# Reading the interface between a minibinder and a bacterial macro domain

The surface this binder covers combines a loop rich in glycine and proline with a helical stretch studded with arginines. The loop offers backbone for hydrogen bonds, while each arginine offers both a positive charge and a long side chain to lean against. The target is a bacterial macro domain-containing protein, and the binder is a 74-residue minibinder.

Target sequence: MSATIADITTLDVDAIVNAANESLAPGGGVCGAIHRAAGPELARACRECAPCPAGEARITPGYRLPAQYVIHAVGPVWRGGASGEPELLSSAYRTSMRLAAEHGLRSVAFPAISAGIFGYPLSDATRIAVDSVKAALERGTSISSVVFACFSDEVLAAYRAAGVTG

Starting binder: MKVDFEGLKEEFGDDLGELTLDELQEVLDYFLEKYGDPDIEVDEETPFPVYFKAAGHEFVASREGNTFYLWRIS

Modelled complex:
């Protein structure tokens, strides 16, 4: 596992993960950036597999992205932590890793799911991300490389505090 | 923000930007007047996303809080 400052839409990995909404419609933040870079076919593909409840994920081609696939993972909206948000966020990471493995993928890049507009506290969200991905890797999978793509130094520092040294 | 319709015609339906609800309604009214579709009114109660056809293309308008995103998807 590694973490780096990067624009996830430029990464040459087998799949990038989109921090998606339940309707899988184009939105703001990293979701908007992914749709912009992939082109309009991505939104049409997303429409065909929507809705996607929190804790679940869907996979589509990457279209104009360097990445071969996009995994659209839906994390919870933060409501204070007593509405099952930790398990929903863990499930979003776990499901994304399962979809990537089922497609024989070797490399995956993640954004900080739910930590933007959805309001999940950053330190808690990155801890769940690291623990969930580590557990998935330990099960023996085709995936040999996971990158946490950070848009800021604050996000990178949170992954470092969660134990990501690469 | 006022949509640049010359830019829209040139690109047709890539990222049409972040809009307020009123600005989204202005775009919808413009499409209806110019192309005859769609005949849609949006308000605070409208379930988003809204998919519609205009000018021979398909679009989606989505909502995040008080911000609306308009995209051409075909």
């Amino acid at each position: 596992m590694s973490a780096t400052i990067a624009d996830i839409t430029t990464l040459d990995v087998d799949a990038i993960v989109n921090a998606a909404n339940e309707s899988l419609a184009p939105g703001g933040g990293v979701c908007g950036a992914i749709h912009r870079a992939a082109g309009p076919e991505l939104a049409r593909a997303c429409r065909e597999c929507a809705p996607c409840p929190a804790g679940e994920a869907r996979i589509t081609p990457g279209y104009r992205l360097p990445a071969q696939y996009v995994i659209h993972a839906v994390g919870p909206v933060w409501r204070g932590g007593a509405s099952g948000e930790p398990e929903l966020l863990s499930s979003a990471y776990r499901t994304s890793m399962r979809l990537a493995a089922e497609h024989g993928l070797r490399s995956v890049a993640f954004p900080a799911i739910s930590a933007g507009i959805f309001g999940y506290p950053l330190s808690d969200a990155t801890r769940i991300a690291v623990d969930s991905v580590k557990a998935a890797l330990e099960r023996g999978t085709s995936i040999s490389s996971v990158v946490f793509a950070c848009f800021s130094d604050e996000v990178l520092a949170a992954y470092r505090a969660a134990g990501v040294t690469g | 923000m006022k949509v640049d319709f010359e830019g829209l015609k040139e690109e047709f339906g890539d990222d049409l930007g972040e809009l307020t609800l009123d600005e989204l309604q202005e775009v919808l009214d413009y499409f209806l007047e110019k192309y005859g579709d769609p005949d849609i009114e949006v308000d605070e109660e409208t379930p988003f996303p809204v998919y519609f056809k205009a000018a021979g293309h398909e679009f989606v308008a989505s909502r995040e809080g008080n911000t609306f995103y308009l995209w051409r998807i075909s």

All structures and binding effects described here come from computation, not from measurement. Each variant is made from the best design so far, called the parent, and compared with it. Mutations always refer to the binder and carry forward only when they improve on the parent.

## The sheet and the loop beside it

Is V60->M + S62->D + I73->V beneficial, detrimental or neutral?

Prediction: Strongly detrimental. In the parent, V60 and S62 on strand 3 meet target P26, through packing and a hydrogen bond to its backbone respectively, while I73 on strand 4 rests on target A43 and R44. The variant cannot be placed reliably on the target, so no single mutation can be blamed.

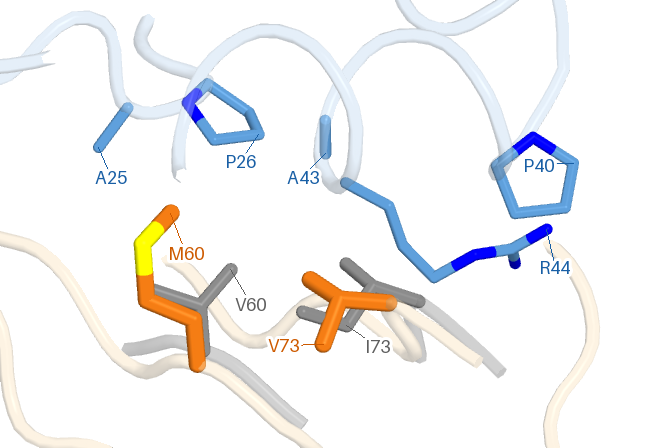
I73->V and V60->M on the parent's pose near target P26, A43 and R44, with old side chains gray, new ones orange and target residues blue. Here and below, any dashes link polar atoms that lie close in one sampled model; the description keeps to bonds found in a majority of the models.

Does D15->L + F31->I + W71->F compromise recognition of the target?

Prediction: Yes, modelled recognition suffers. Leucine at loop position 15 still touches target R36 but cannot keep aspartate's salt bridge. On strand 4, W71 spans target P26, G32, H35 and R36, whereas the smaller phenylalanine reaches only P26 and H35. Either loss could matter. Position 31, in the binder's first helix, has no lasting target contact before or after.

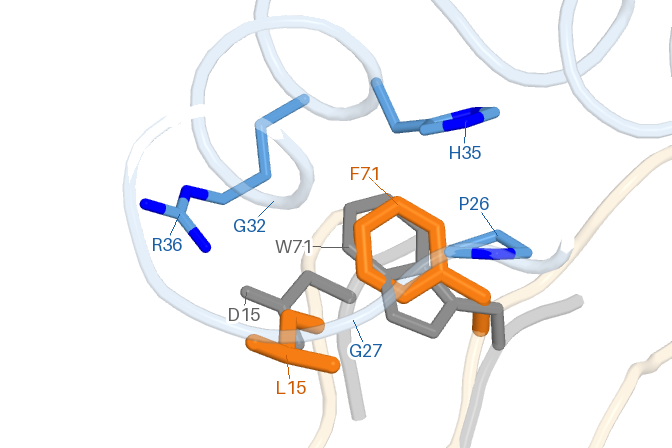
W71->F and D15->L beside target P26, G32, H35 and R36.

Would D15->V + W71->Y + S74->D bind better or worse than the parent?

Prediction: It is expected to bind worse. Valine stays against target R36 without the salt bridge. Tyrosine keeps target P26 and hydrogen-bonds to the G27 backbone, but gives up tryptophan's contacts with the helix. The binder's last residue, 74, only grazes the target in either form. The new bond apparently cannot make up for the losses.

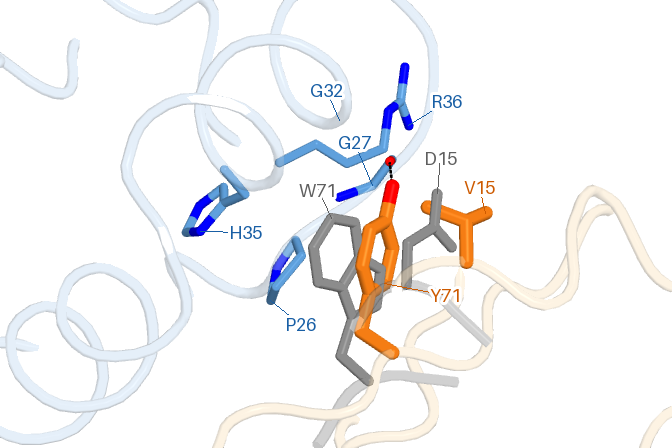
W71->Y and D15->V beside target P26, G27, H35 and R36.

## Strands facing the arginines and the glycine loop

Which label suits Y51->V: beneficial, detrimental or neutral?

Prediction: Detrimental, by a wide margin. Y51 extends from strand 2 to lie against target R47, and with valine there the binder finds no dependable position. Since this mutation stands alone, it suggests that tyrosine's reach or flat ring matters, and a short, branched side chain supplies neither.

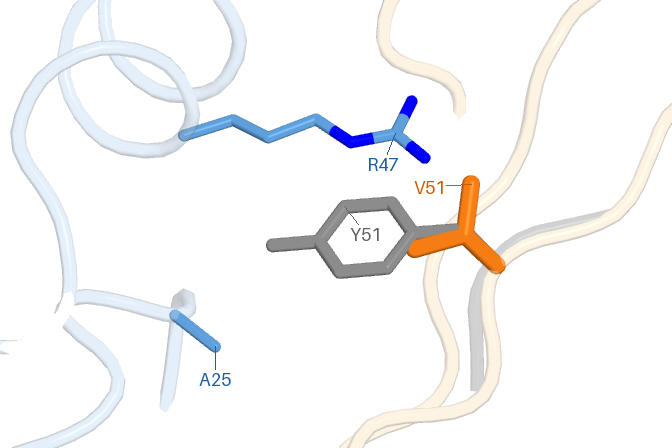
Y51->V on the parent's pose, near target A25 and R47.

Is recognition impaired by E58->D + R72->V + I73->K?

Prediction: Yes, it is predicted to be severely impaired. The parent's E58 and R72 merely brush target R47 and P40 respectively, while I73 sits against target A43 and R44 and hydrogen-bonds to R44 through its own backbone. Placing lysine beside that arginine is a plausible problem, but the variant yields no trustworthy complex in which to check.

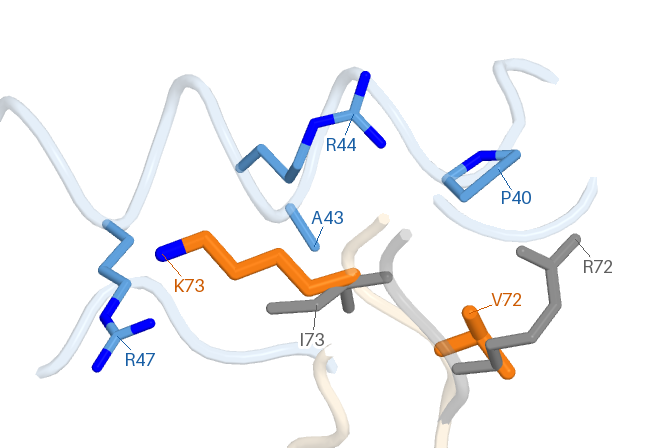
I73->K and R72->V on the parent's pose, near target P40, A43 and R44.

Should E64->R strengthen or weaken binding?

Prediction: Computed binding weakens. From strand 3, E64 lies against target G27 and hydrogen-bonds to the backbone of G28. Arginine trades these interactions for contact with target I117. A carboxylate can accept a hydrogen bond from a backbone amide, which arginine's side chain cannot, and this may explain the difference.

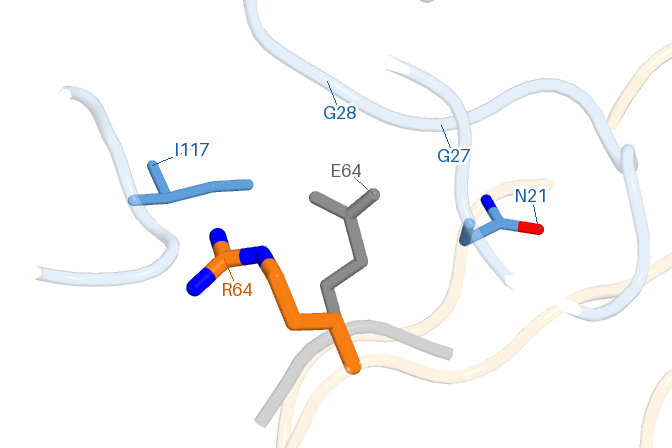
E64->R with target N21, G27, G28 and I117.

## The binder loop against the target's helical stretch

Would you call D14->H + F68->V + S74->K beneficial, detrimental or neutral?

Prediction: Beneficial, and this variant becomes the parent. Where D14 hardly reaches target P40, histidine settles against both G39 and P40. Lysine at 74 lies along target R44, which serine only skims. Position 68 on strand 4 makes no consistent target contact, and binder E64 loses its bond to target G28. The added packing may explain the gain, though the mutations are not separated here.

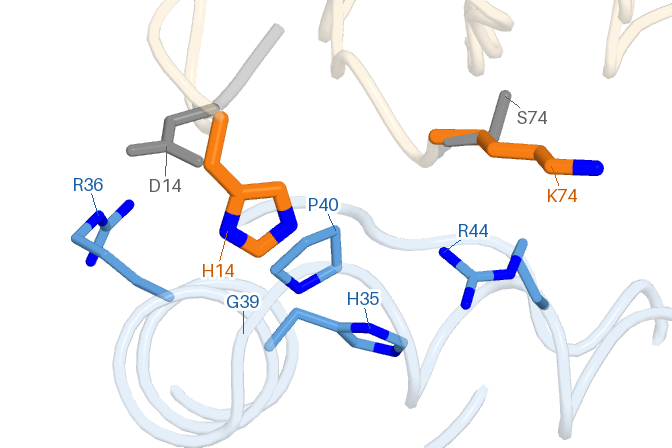
D14->H and S74->K with target G39, P40 and R44.

Does recognition suffer with H14->N + Y51->L + W71->F?

Prediction: Yes, modelled recognition falls sharply. These mutations replace the rings that meet target G39 and P40, R47, and the patch around P26 and H35, and no convincing arrangement emerges. The result echoes Y51->V, although leucine's own share is unknown.

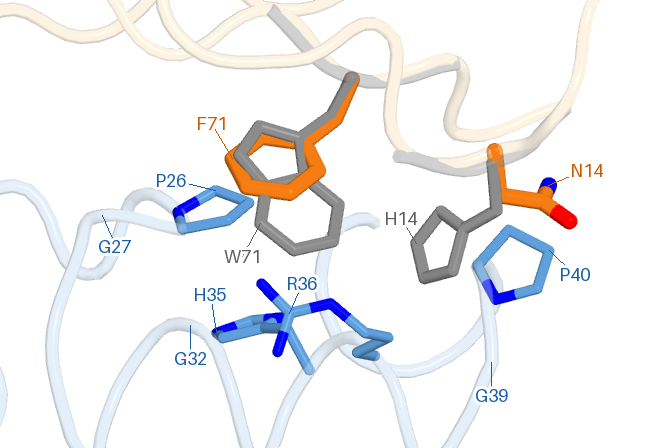
W71->F and H14->N on the parent's pose, near target P26, H35, G39 and P40.

Would H14->E + D15->L + F31->I bind more or less well than the parent?

Prediction: Less well, as computed. Glutamate keeps contact with target P40 and forms a salt bridge with target R64, but no longer covers G39. Leucine forfeits the bridge to target R36 and scarcely reaches that residue, while binder position 31 still has no steady partner. Gaining a charge pair does not guarantee a better design.

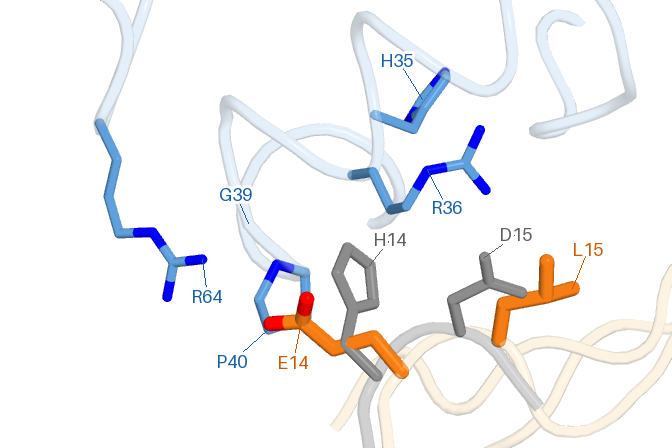
H14->E and D15->L with target R36, G39, P40 and R64.

Is D15->F helpful, harmful or neutral?

Prediction: Helpful, so F15 joins the parent. Phenylalanine replaces the salt bridge to target R36 with packing, perhaps because an aromatic face suits arginine's flat, charged end. Elsewhere, binder E64 regains its contact with target G27 and its bond to G28, and binder W71 gains a hydrogen bond to the backbone of target P26. Some of the benefit may therefore come from better seating overall.

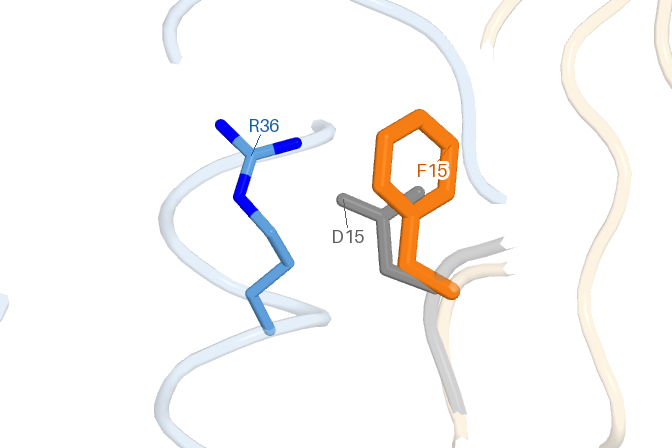
D15->F beside target R36.

## Strands 3 and 4 across the site

Does E64->Y compromise recognition?

Prediction: Yes, the expected loss is large. The parent's E64 touches target G27 and I117 and bonds to the G28 backbone, whereas the tyrosine variant has no well-defined placement. Together with E64->R, this suggests that the glycine loop suits a carboxylate better than a bulkier group.

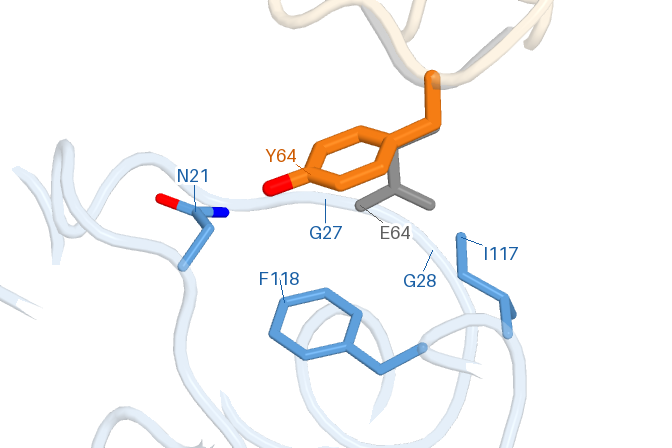
E64->Y on the parent's pose, near target G27, G28 and I117.

Would K74->S bind better or worse than the parent?

Prediction: Neither, as predicted binding is about the same, and the parent keeps K74. Returning to serine reduces the packing on target R44 to a glancing touch at no evident cost. This hints that the earlier gain from D14->H + F68->V + S74->K owes more to the other mutations.

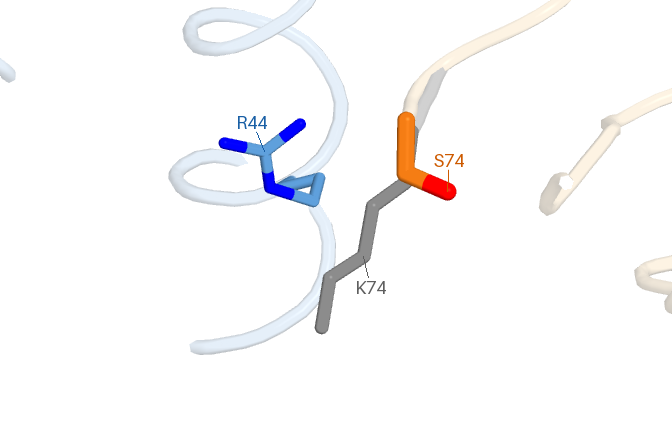
K74->S beside target R44.

How would you classify I73->M: beneficial, detrimental or neutral?

Prediction: Highly detrimental. Methionine retains target A43 but loses both the packing and the backbone hydrogen bond with R44. New contacts, binder H14 against target R36 and a salt bridge from binder E58 to target R44, do not compensate. Being hydrophobic seems insufficient here, and isoleucine's particular shape may hold the strand where its backbone can meet the arginine.

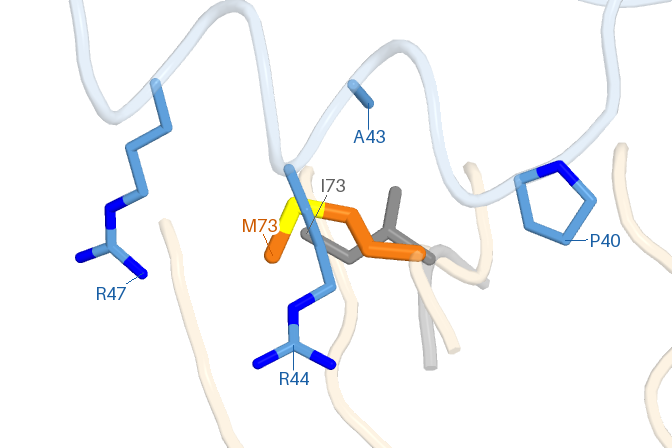
I73->M with target P40, A43, R44 and R47.

Is recognition compromised by F15->Y + W71->F + K74->P?

Prediction: Yes, computed recognition drops steeply. Tyrosine still rests on target R36, but phenylalanine at 71 loses target G32 and the bond to P26. Proline contacts target P40, E41 and R44, while its neighbour I73 loses its packing and hydrogen bond with R44, possibly because proline constrains the backbone. Gains by binder H14 at target H35 and R36, and by binder E58 at target R47, do not rescue the combination.

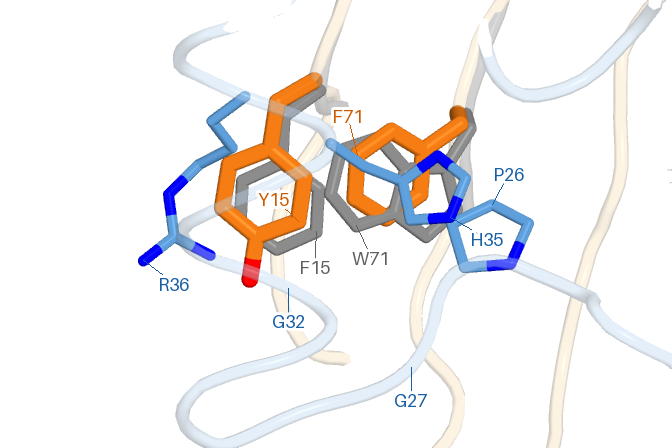
W71->F and F15->Y with target P26, G32, H35 and R36.

Should I73->D give tighter or looser binding?

Prediction: Much looser binding is expected. Aspartate makes only faint contact with target P40, A43 and R44, and the backbone hydrogen bond disappears. An acid beside an arginine might look attractive, yet no salt bridge appears. This spot seems to reward a close nonpolar fit over opposite charge.

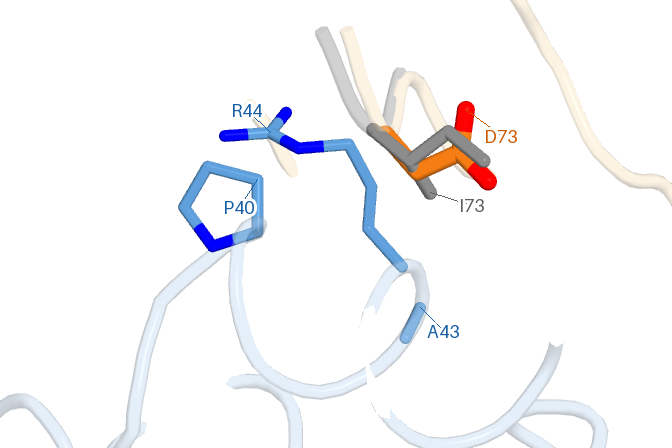
I73->D with target P40, A43 and R44.

Is the effect of Y69->N + W71->E + I73->W beneficial, detrimental or neutral?

Prediction: Very detrimental. In the parent, these strand 4 residues run across the site, with Y69 on target G27 and G28, W71 between target P26 and the helix, and I73 on target A43 and R44. The variant has no credible bound arrangement. Removing rings at 69 and 71 and adding bulk at 73 could each contribute.

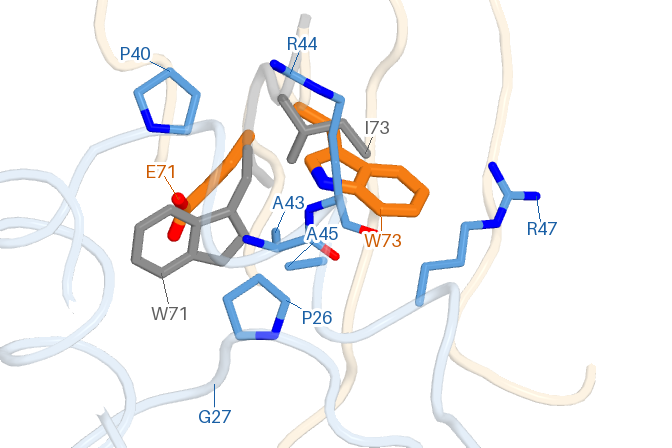
W71->E and I73->W on the parent's pose, near target P26, G27, A43 and R44.

## The loop over target R36

Does H14->F + F15->D + K74->S hinder recognition?

Prediction: Yes, recognition is predicted to decline. Phenylalanine at 14 covers target G39 and P40 as histidine does, aspartate restores the salt bridge to target R36, and serine loosens contact with target R44. Binder E64 also loses its hold on target G27, G28 and I117. Because K74->S alone is neutral and D15->F alone helps, the reversal at 15 is the likeliest cause.

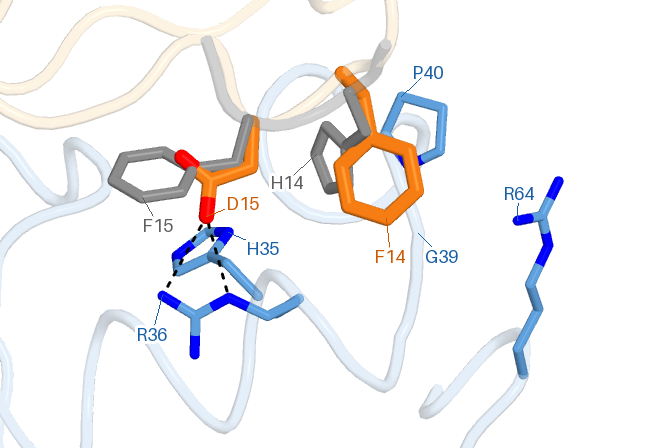
H14->F and F15->D with target R36, G39 and P40.

Would F15->L bind better or worse than the parent?

Prediction: Modelled binding is worse, so F15 stays. Phenylalanine lies against target R36, whereas leucine hardly meets it. Both are hydrophobic, which points to the broad aromatic face as the useful feature.

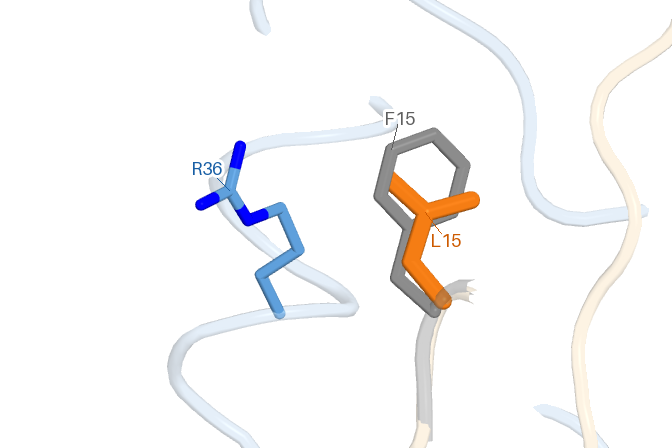
F15->L beside target R36.

## The whole interface

The best design overall carries D14->H + D15->F + F68->V + S74->K and is predicted to bind far better than the starting binder.

Final sequence: MKVDFEGLKEEFGHFLGELTLDELQEVLDYFLEKYGDPDIEVDEETPFPVYFKAAGHEFVASREGNTVYLWRIK

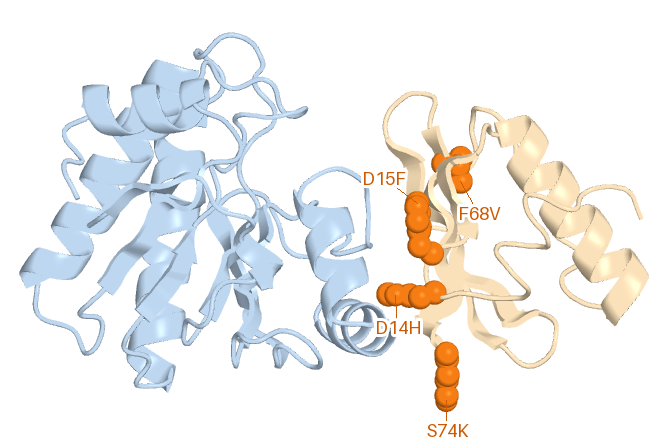
The final complex, with the target pale blue, the binder pale orange and side chains that differ from the start as orange spheres.

Along the target's helices, the predictions favor shaped packing against arginines: binder F15 on target R36, binder Y51 on target R47, and binder I73 on target A43 and R44, with its backbone hydrogen bond intact. Binder H14 covers target G39 and P40, though its contribution is never isolated, and position 74 accepts lysine or serine.

At the target's glycine loop, they favor glutamate at binder position 64, bonded to the backbone of target G28. Tryptophan at 71 links that loop to the helix and appears preferable, although its replacements all come with other mutations. Binder P49, V60, S62 and Y69 complete the contact with the loop, but none is tested alone.

The predictions argue against valine at 51, arginine or tyrosine at 64, methionine or aspartate at 73, and leucine at 15. They also caution against giving up close packing for a salt bridge, even on a surface so rich in arginine.